# Designing a minibinder along the strand of an AsnC/Lrp domain

Let's begin with a phenylalanine. It sits in an exposed strand of our target, where it offers a partner both a backbone to pair with and an aromatic ring to lean against. The target is a transcription regulator AsnC/Lrp ligand binding domain-containing protein from Gammaproteobacteria, and the partner is a minibinder of 76 residues. Every structure and outcome here is a computed prediction, and none has been tested in the laboratory.

Here is the target: MALLDGTKLNCGVTVFVSIRTNQHTAAWLKKFASVVTDFPEVVEFYRMSGETDYLLRVVVPDIAAYDNFYQRLIEAVDLSDVSSSFAMEQIKYTTSLPLNYA

And here is the starting binder: SLSFSHAGLDIEFVDDAVRLRAKERDVTAIVTLRYREDGQIRARQRTARIKKGQTVELLFGPRVERNVVEFSLRVR

The two are predicted to dock like this:
């Protein structure tokens, strides 16, 4: 478990946060979006279709920092269901678009 | 072994299990491990209701735990 190896935790941890909510008003979304975008730990924020309503990509130096972020998030916004998925291995990463479809 | 605290749980990966201890309140913990097996990514999920102060072990087996690519936790 390379990302949870104690010797590698100081190099950064990526966590995917899946959020479900029973709050679907425009007012709630505006508050939620404002709160989330103010967290510097959140590097990507998506509104999803399907079983998850929102997806965050969170980058922190270690799991203790993630737990601190998690506590601040759930105190700032009333969330029905939060799942934290800790990335253990990055199999592929690219910012290049596949040009062969153009 | 790897151990840490998150969402009110003490969490420890031991030989063939994930050990969870609820520190302050009763919780329901849902743990999903995604792991590599024969070039494929598979998932195995375990759920525990844990009383305050109780420790439980969620058995996944050493082949699963040695090959984990993603650890997911939901606490209720």
């Amino acid at each position: 478990m390379a990302l949870l190896d104690g010797t590698k935790l100081n190099c950064g941890v990526t966590v995917f946060v899946s959020i479900r909510t029973n709050q679907h008003t425009a007012a709630w979304l505006k508050k939620f979006a404002s709160v989330v975008t103010d967290f510097p730990e959140v590097v990507e924020f998506y509104r999803m279709s399907g079983e998850t309503d929102y997806l965050l990509r969170v980058v922190v130096p270690d799991i203790a920092a993630y737990d601190n972020f998690y506590q601040r998030l759930i105190e700032a916004v009333d969330l029905s269901d939060v799942s934290s998925s800790f990335a253990m291995e990055q199999i592929k990463y690219t910012t290049s678009l596949p040009l062969n479809y153009a | 072994s790897l151990s840490f605290s998150h969402a009110g749980l003490d969490i420890e990966f031991v030989d063939d299990a994930v050990r969870l201890r609820a520190k302050e309140r009763d919780v329901t913990a849902i743990v999903t491990l995604r792991y590599r097996e024969d070039g494929q990514i598979r998932a195995r999920q375990r759920t525990a209701r844990i009383k305050k102060g109780q420790t439980v072990e969620l058995l996944f087996g050493p082949r699963v735990e040695r090959n984990v690519v993603e650890f997911s936790l939901r606490v209720r």

The binder's last strand pairs with the target's, through backbone hydrogen bonds from binder V69, F71 and L73 to target E89, M88, F86 and S84. Binder R74 and R76 form salt bridges with target D81 at one end, as binder R36 does with target E89 at the other. Alongside, binder F4, H6 and A7 face a helix carrying target I63, Y66, D67 and Y70.

We compare each design with the reference, meaning the best design so far, and edits carry forward only when their design becomes the reference. All edits are to the binder.

## The paired strands and their surroundings

Our first design is A7M+E70D+R76A, and the predicted effect is strongly negative. In the reference, binder A7 nestles against target Y70 and hydrogen-bonds through its backbone to target D67, binder E70 hydrogen-bonds to target S85, and binder R76 pairs with target D81. The edited binder cannot be placed reliably, so we have no new contacts to read and cannot single out an edit.

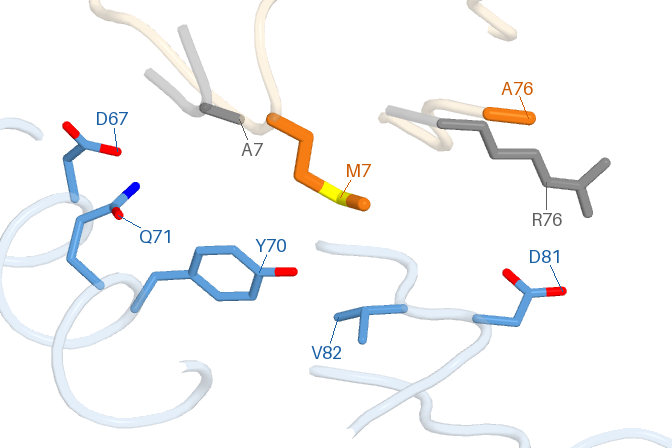
A7M+R76A near target D67, Y70 and D81, with old side chains in gray, new ones in orange and target residues in blue. In every panel, a dashed line is a polar contact in that particular model; only those that persist from model to model count as bonds in the text.

L73Y is heavily disfavored by the calculation. The leucine shares a backbone hydrogen bond with target S84, whereas the tyrosine version finds no dependable position on the target. Tyrosine has the same backbone groups, so I suspect that its larger ring does not fit.

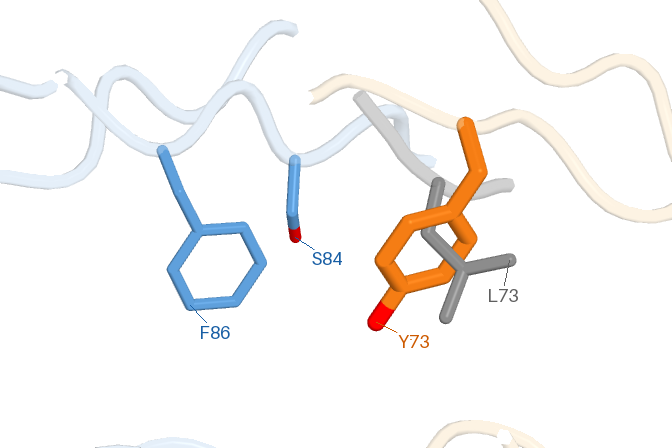
L73Y beside target S84 and F86.

With V69T, the modelled interaction is essentially unchanged. Threonine keeps the backbone bond to target M88 but gives up valine's bond and packing with target E89, and binder F13 leaves target M1. This end of the pairing seems to have some slack. We keep valine.

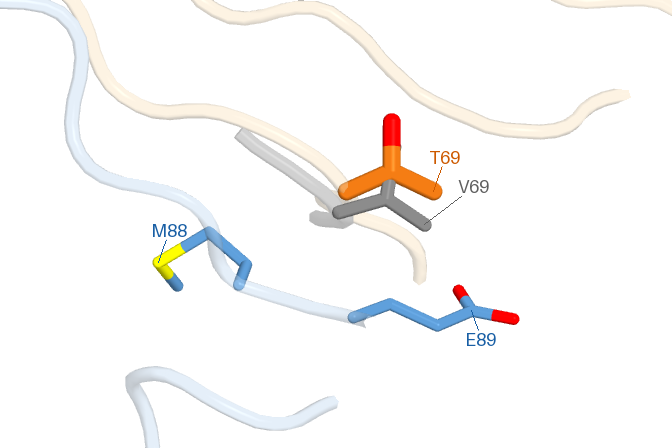
V69T next to target M88 and E89.

Over at the binder's N terminus, L2F+F4M+S5N has a neutral predicted effect. Binder position 2 loses its contact with target L4, while the methionine keeps target I63 and also reaches F86. Asparagine, like serine before it, only grazes target I63 and D67. Gains and losses may cancel, or may all be minor, and none of these edits is kept.

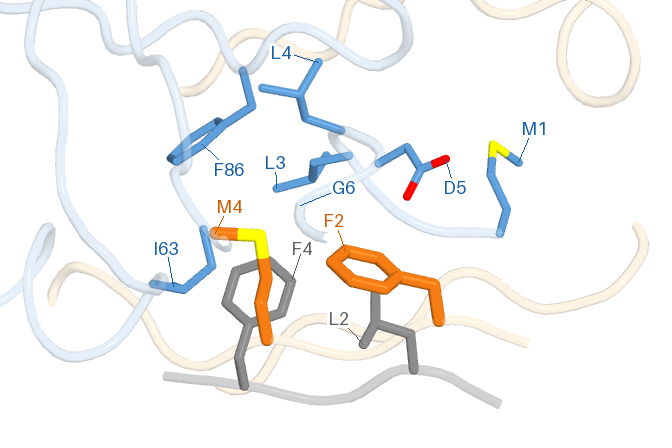
L2F+F4M with target L4, I63 and F86.

F4Y is predicted to destabilize the complex. The ring still meets target I63 and now touches target L9, but binder L2 loses target L4 and binder H6 loses target F86. Since methionine is tolerated here, at least alongside other edits, the polar hydroxyl may be what unsettles this hydrophobic corner.

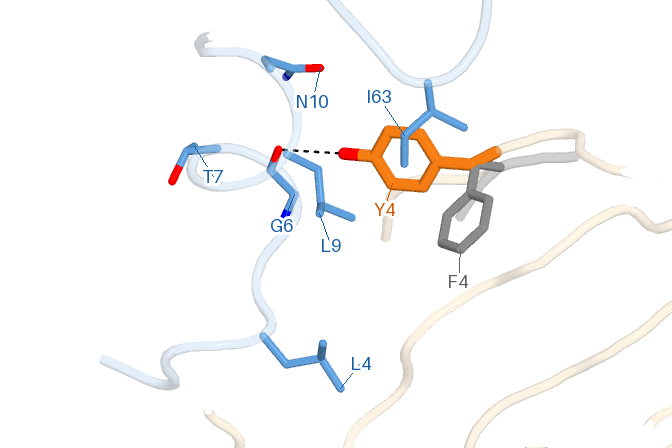
F4Y among target L4, L9 and I63.

Back on the pairing strand, S72I is neither favored nor disfavored by the calculation. Isoleucine still lies against target S85 but cannot make serine's hydrogen bond to it, and binder F13 again leaves target M1. That hydrogen bond appears replaceable. Our reference is still the starting binder.

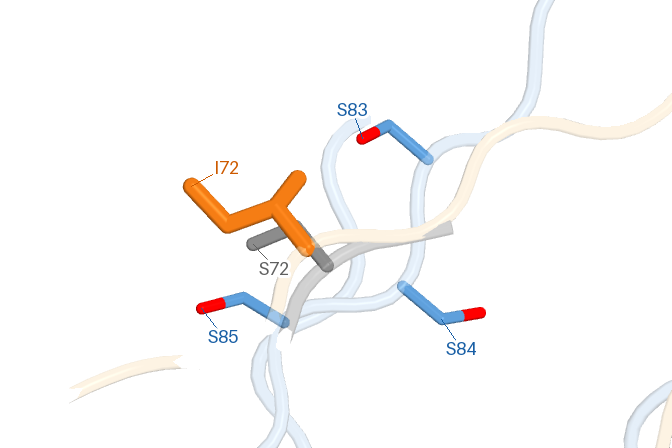
S72I across from target S83, S84 and S85.

Further along, V75P makes the modelled interaction stronger and gives us a new reference. Valine has no consistent contact with the target, and proline only brushes target Y70 and V82. Meanwhile, binder L2 and F13 let go of target L4 and M1. These contacts hardly explain the gain. Proline restricts the backbone, so it may hold the end of the strand in a suitable shape.

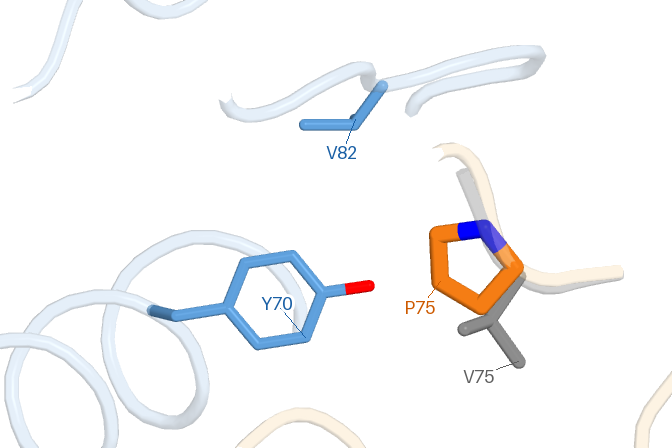
V75P near target Y70 and V82.

## The helix face and the middle of the strand

For H6W, the predicted effect is negative. Histidine sits among target Y66, Y70 and F86 and hydrogen-bonds to target D67. Tryptophan touches both tyrosines, D67 and S84, but lacks the hydrogen bond and the F86 contact. Binder E70 and R74 also lose their packing against target S85 and D81, which suggests that the bulky double ring disturbs the neighboring strand.

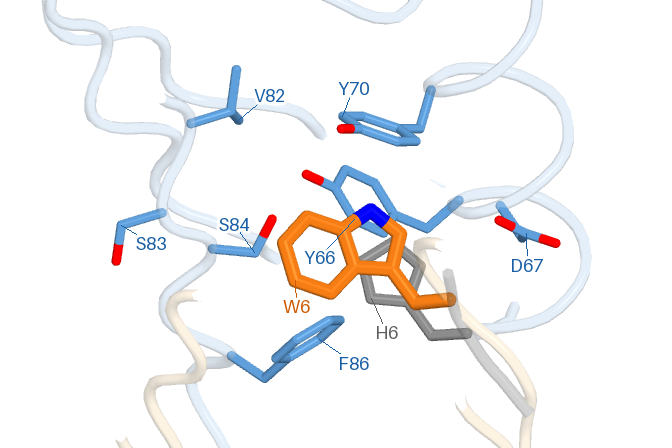
H6W surrounded by target Y66, D67, Y70, S84 and F86.

E70M is predicted to stabilize the complex, and it joins V75P in the reference. Where glutamate rests only against target S85, methionine spreads across target F16, S85 and A87. Binder V69 also gains target I91, while binder A7 loses target Y70. A flexible, uncharged side chain plausibly covers this largely nonpolar patch better than a carboxylate, which is costly to take out of water.

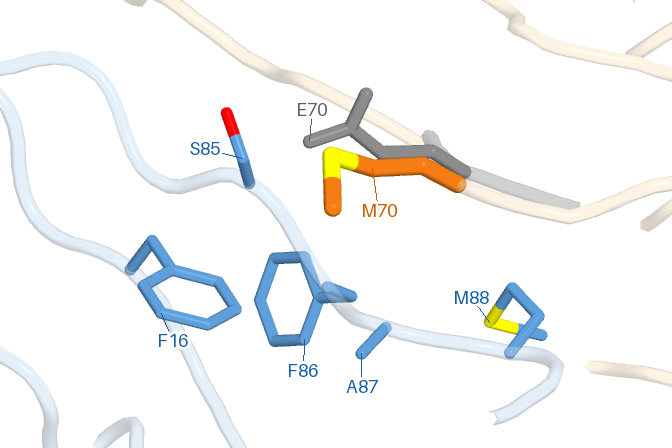
E70M facing target F16, S85 and A87.

Now take H6F, which makes the modelled interaction much weaker. Phenylalanine cannot supply histidine's hydrogen bond to target D67, although it might be expected to suit the target's aromatic Y66, Y70 and F86. No trustworthy arrangement of the complex emerges, so the contacts cannot tell us why this design fares so badly.

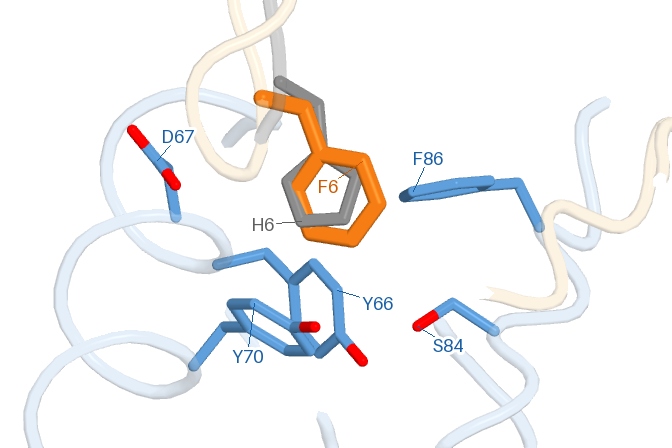
H6F with target Y66, D67, Y70 and F86.

F71L leaves the predicted stability about where it is. Leucine retains both the backbone bond and the side-chain contact with target F86, losing only the ring's contact with target M88. A smaller hydrophobic residue seems sufficient, though the reference keeps phenylalanine.

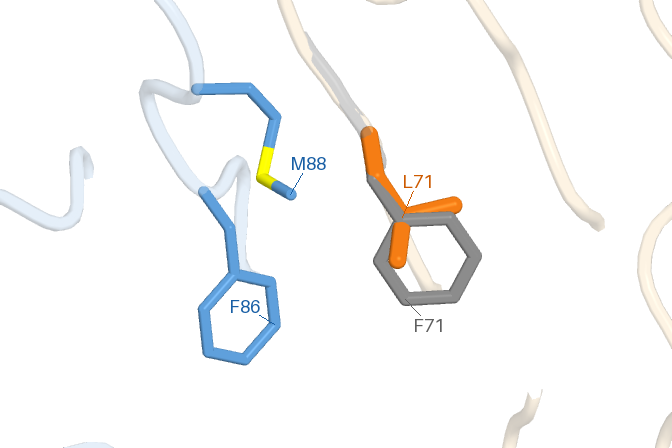
F71L alongside target F86 and M88.

The calculation strongly disfavors M70G. Methionine's contacts with target F16, S85 and A87 vanish, and glycine merely skims target F86 and M88. Binder V69 loses its backbone bond to target E89 and its contact with I91, and binder L2 parts from target M88, although binder A7 regains target Y70. Glycine probably both uncovers the patch and loosens the strand.

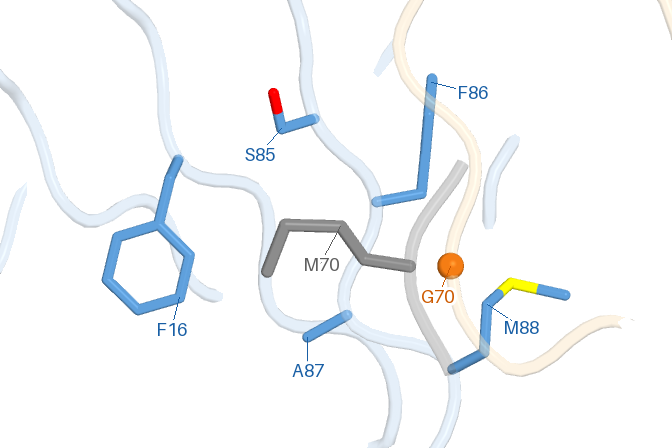
M70G opposite target F16, S85 and A87.

H6I+F71I+L73Y is predicted to destabilize the complex severely. In the reference, these positions engage the target's helix and its S84, F86 and M88, but the edited binder has no reliable placement. L73Y is very damaging alone in the starting binder and could be enough here. We cannot judge the two isoleucines separately.

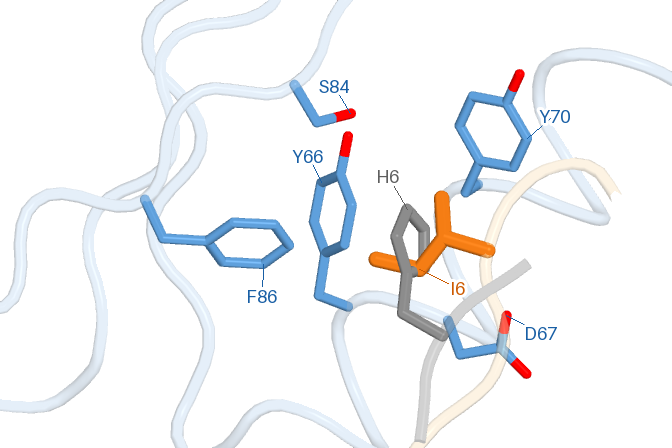
H6I amid target Y66, D67, Y70 and F86.

With S3F+S5H+M70T, the modelled interaction gets weaker. Before and after, binder position 3 has no lasting target contact, and position 5 lies just within reach of target I63 and D67. Threonine keeps target S85 but misses F16 and A87, and binder V69 loses target I91. The shorter reach at binder position 70 is a likely cause, in line with the glycine result, but this design does not isolate it.

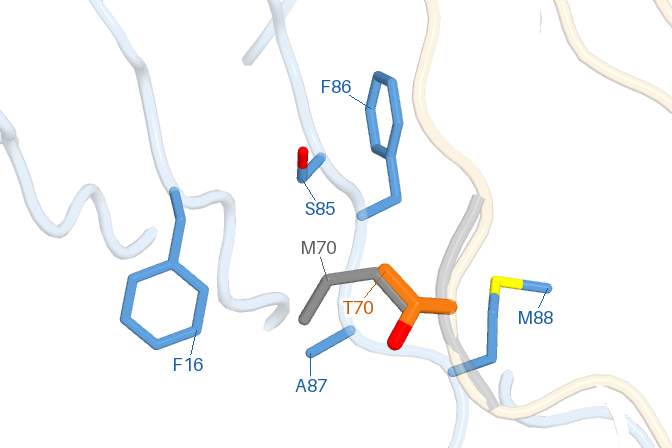
M70T near target F16, S85 and A87.

## The strand's flanks and the aromatic pocket

R74L is favored by the calculation and enters the reference. Arginine forms a salt bridge with target D81 and lies along D81 and S83. Leucine gives up the charge, keeps both neighbors and adds target V82. Elsewhere, binder R76 recovers its salt bridge with target D81, binder H6 gains a hydrogen bond to target S84, and binder A7 returns to target Y70, while binder V69 loses target I91. One reading is that a single arginine satisfies the aspartate, leaving binder position 74 more useful for packing.

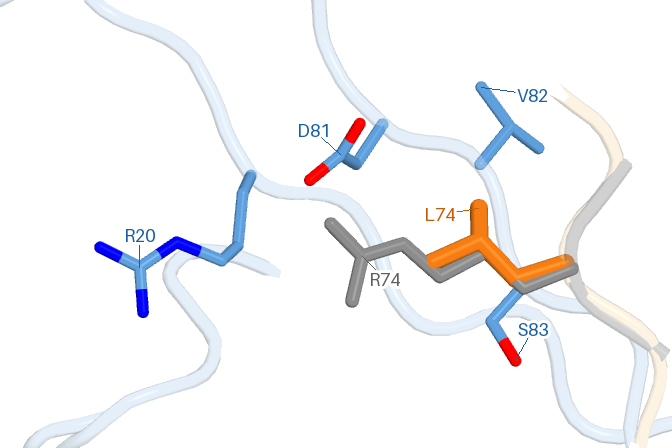
R74L beside target D81, V82 and S83.

For H6F+E65M+V68P, the predicted effect is positive, and all three edits carry forward. Phenylalanine trades histidine's hydrogen bonds to target D67 and S84 for packing against them, and it keeps target Y66, Y70 and F86. Binder position 65, in a helix, makes no persistent target contact as either residue. Proline, in the loop before the pairing strand, touches target M88 as valine does. Binder F13 gains target M88, and binder V69 settles against target E89.

Remember that H6F alone is strongly disfavored in an earlier reference. Here it has R74L, E65M and V68P for company. Perhaps a stiffer loop helps to seat the ring, but we cannot say which edit earns the gain.

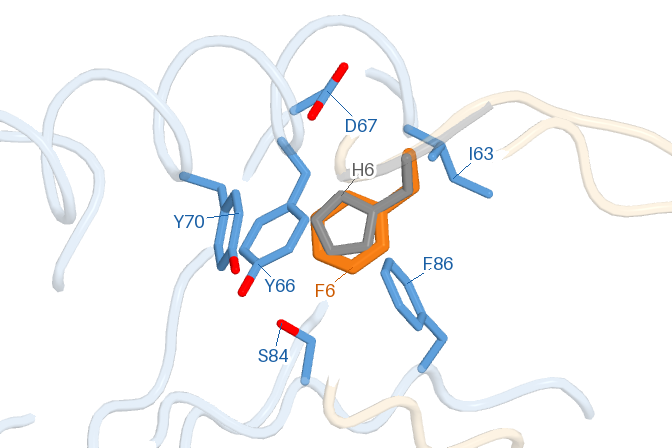
H6F among target Y66, D67, Y70, S84 and F86.

P75A weakens the modelled interaction, so proline stays. Alanine keeps a glancing contact with target Y70 but none with V82, and binder L74 loses target V82 as well. Proline is now preferred to both valine and alanine, which supports the idea that it shapes the backbone and positions its neighbor.

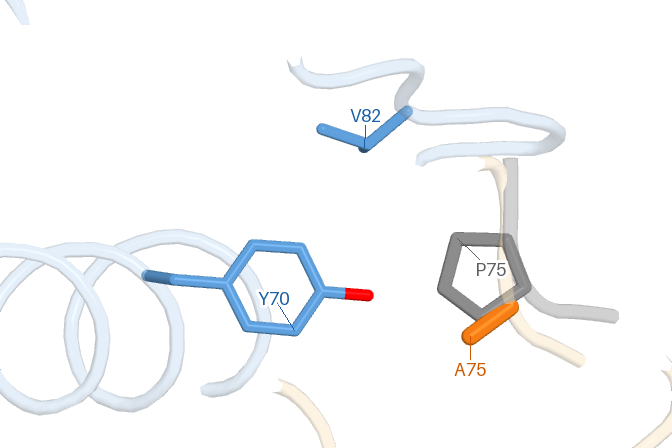
P75A close to target Y70 and V82.

## The interface as a whole

The best design is the starting binder with H6F+E65M+V68P+E70M+R74L+V75P. The calculation favors it over the start by a wide margin, and its interface is predicted with confidence.

Here is its sequence: SLSFSFAGLDIEFVDDAVRLRAKERDVTAIVTLRYREDGQIRARQRTARIKKGQTVELLFGPRVMRNPVMFSLLPR

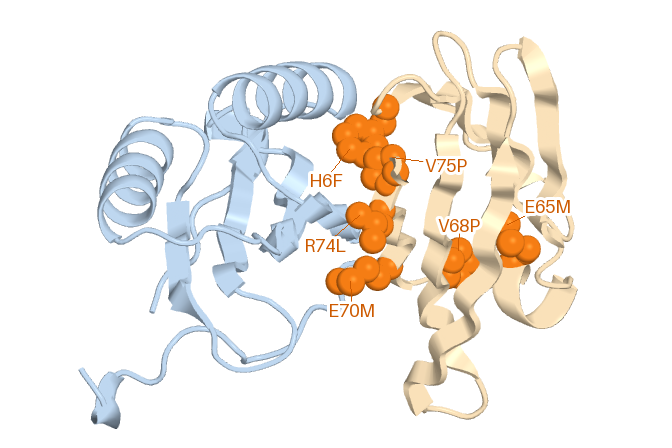
The final complex, with the target in pale blue, the binder in pale orange and side chains that differ from the start as orange spheres.

So what does this target want? The favored designs are built on a strand whose backbone, at binder positions 69, 71 and 73, pairs with the target from S84 to E89. Along it, the predictions favor a long hydrophobic side chain at binder position 70 to reach target F16, leucine at 74 against target D81 to S83, and proline at 75. Binder position 71 accepts phenylalanine or leucine against target F86, while 69 tolerates threonine and 72 isoleucine. The best design also keeps binder R36 and R76 opposite target E89 and D81, and surrounds target M88 with binder F13, P68 and F71.

On the helix side, the predictions favor a nonpolar residue at binder position 4 against target I63, and every reference retains binder A7. Binder position 6 takes a single ring, either histidine or, with the other edits of the best design, phenylalanine. The calculations argue against tyrosine at binder positions 4 and 73, tryptophan at 6, alanine at 75, and glycine or probably other short side chains at 70. They also argue against assuming that an edit's predicted effect in one binder will hold once its surroundings change.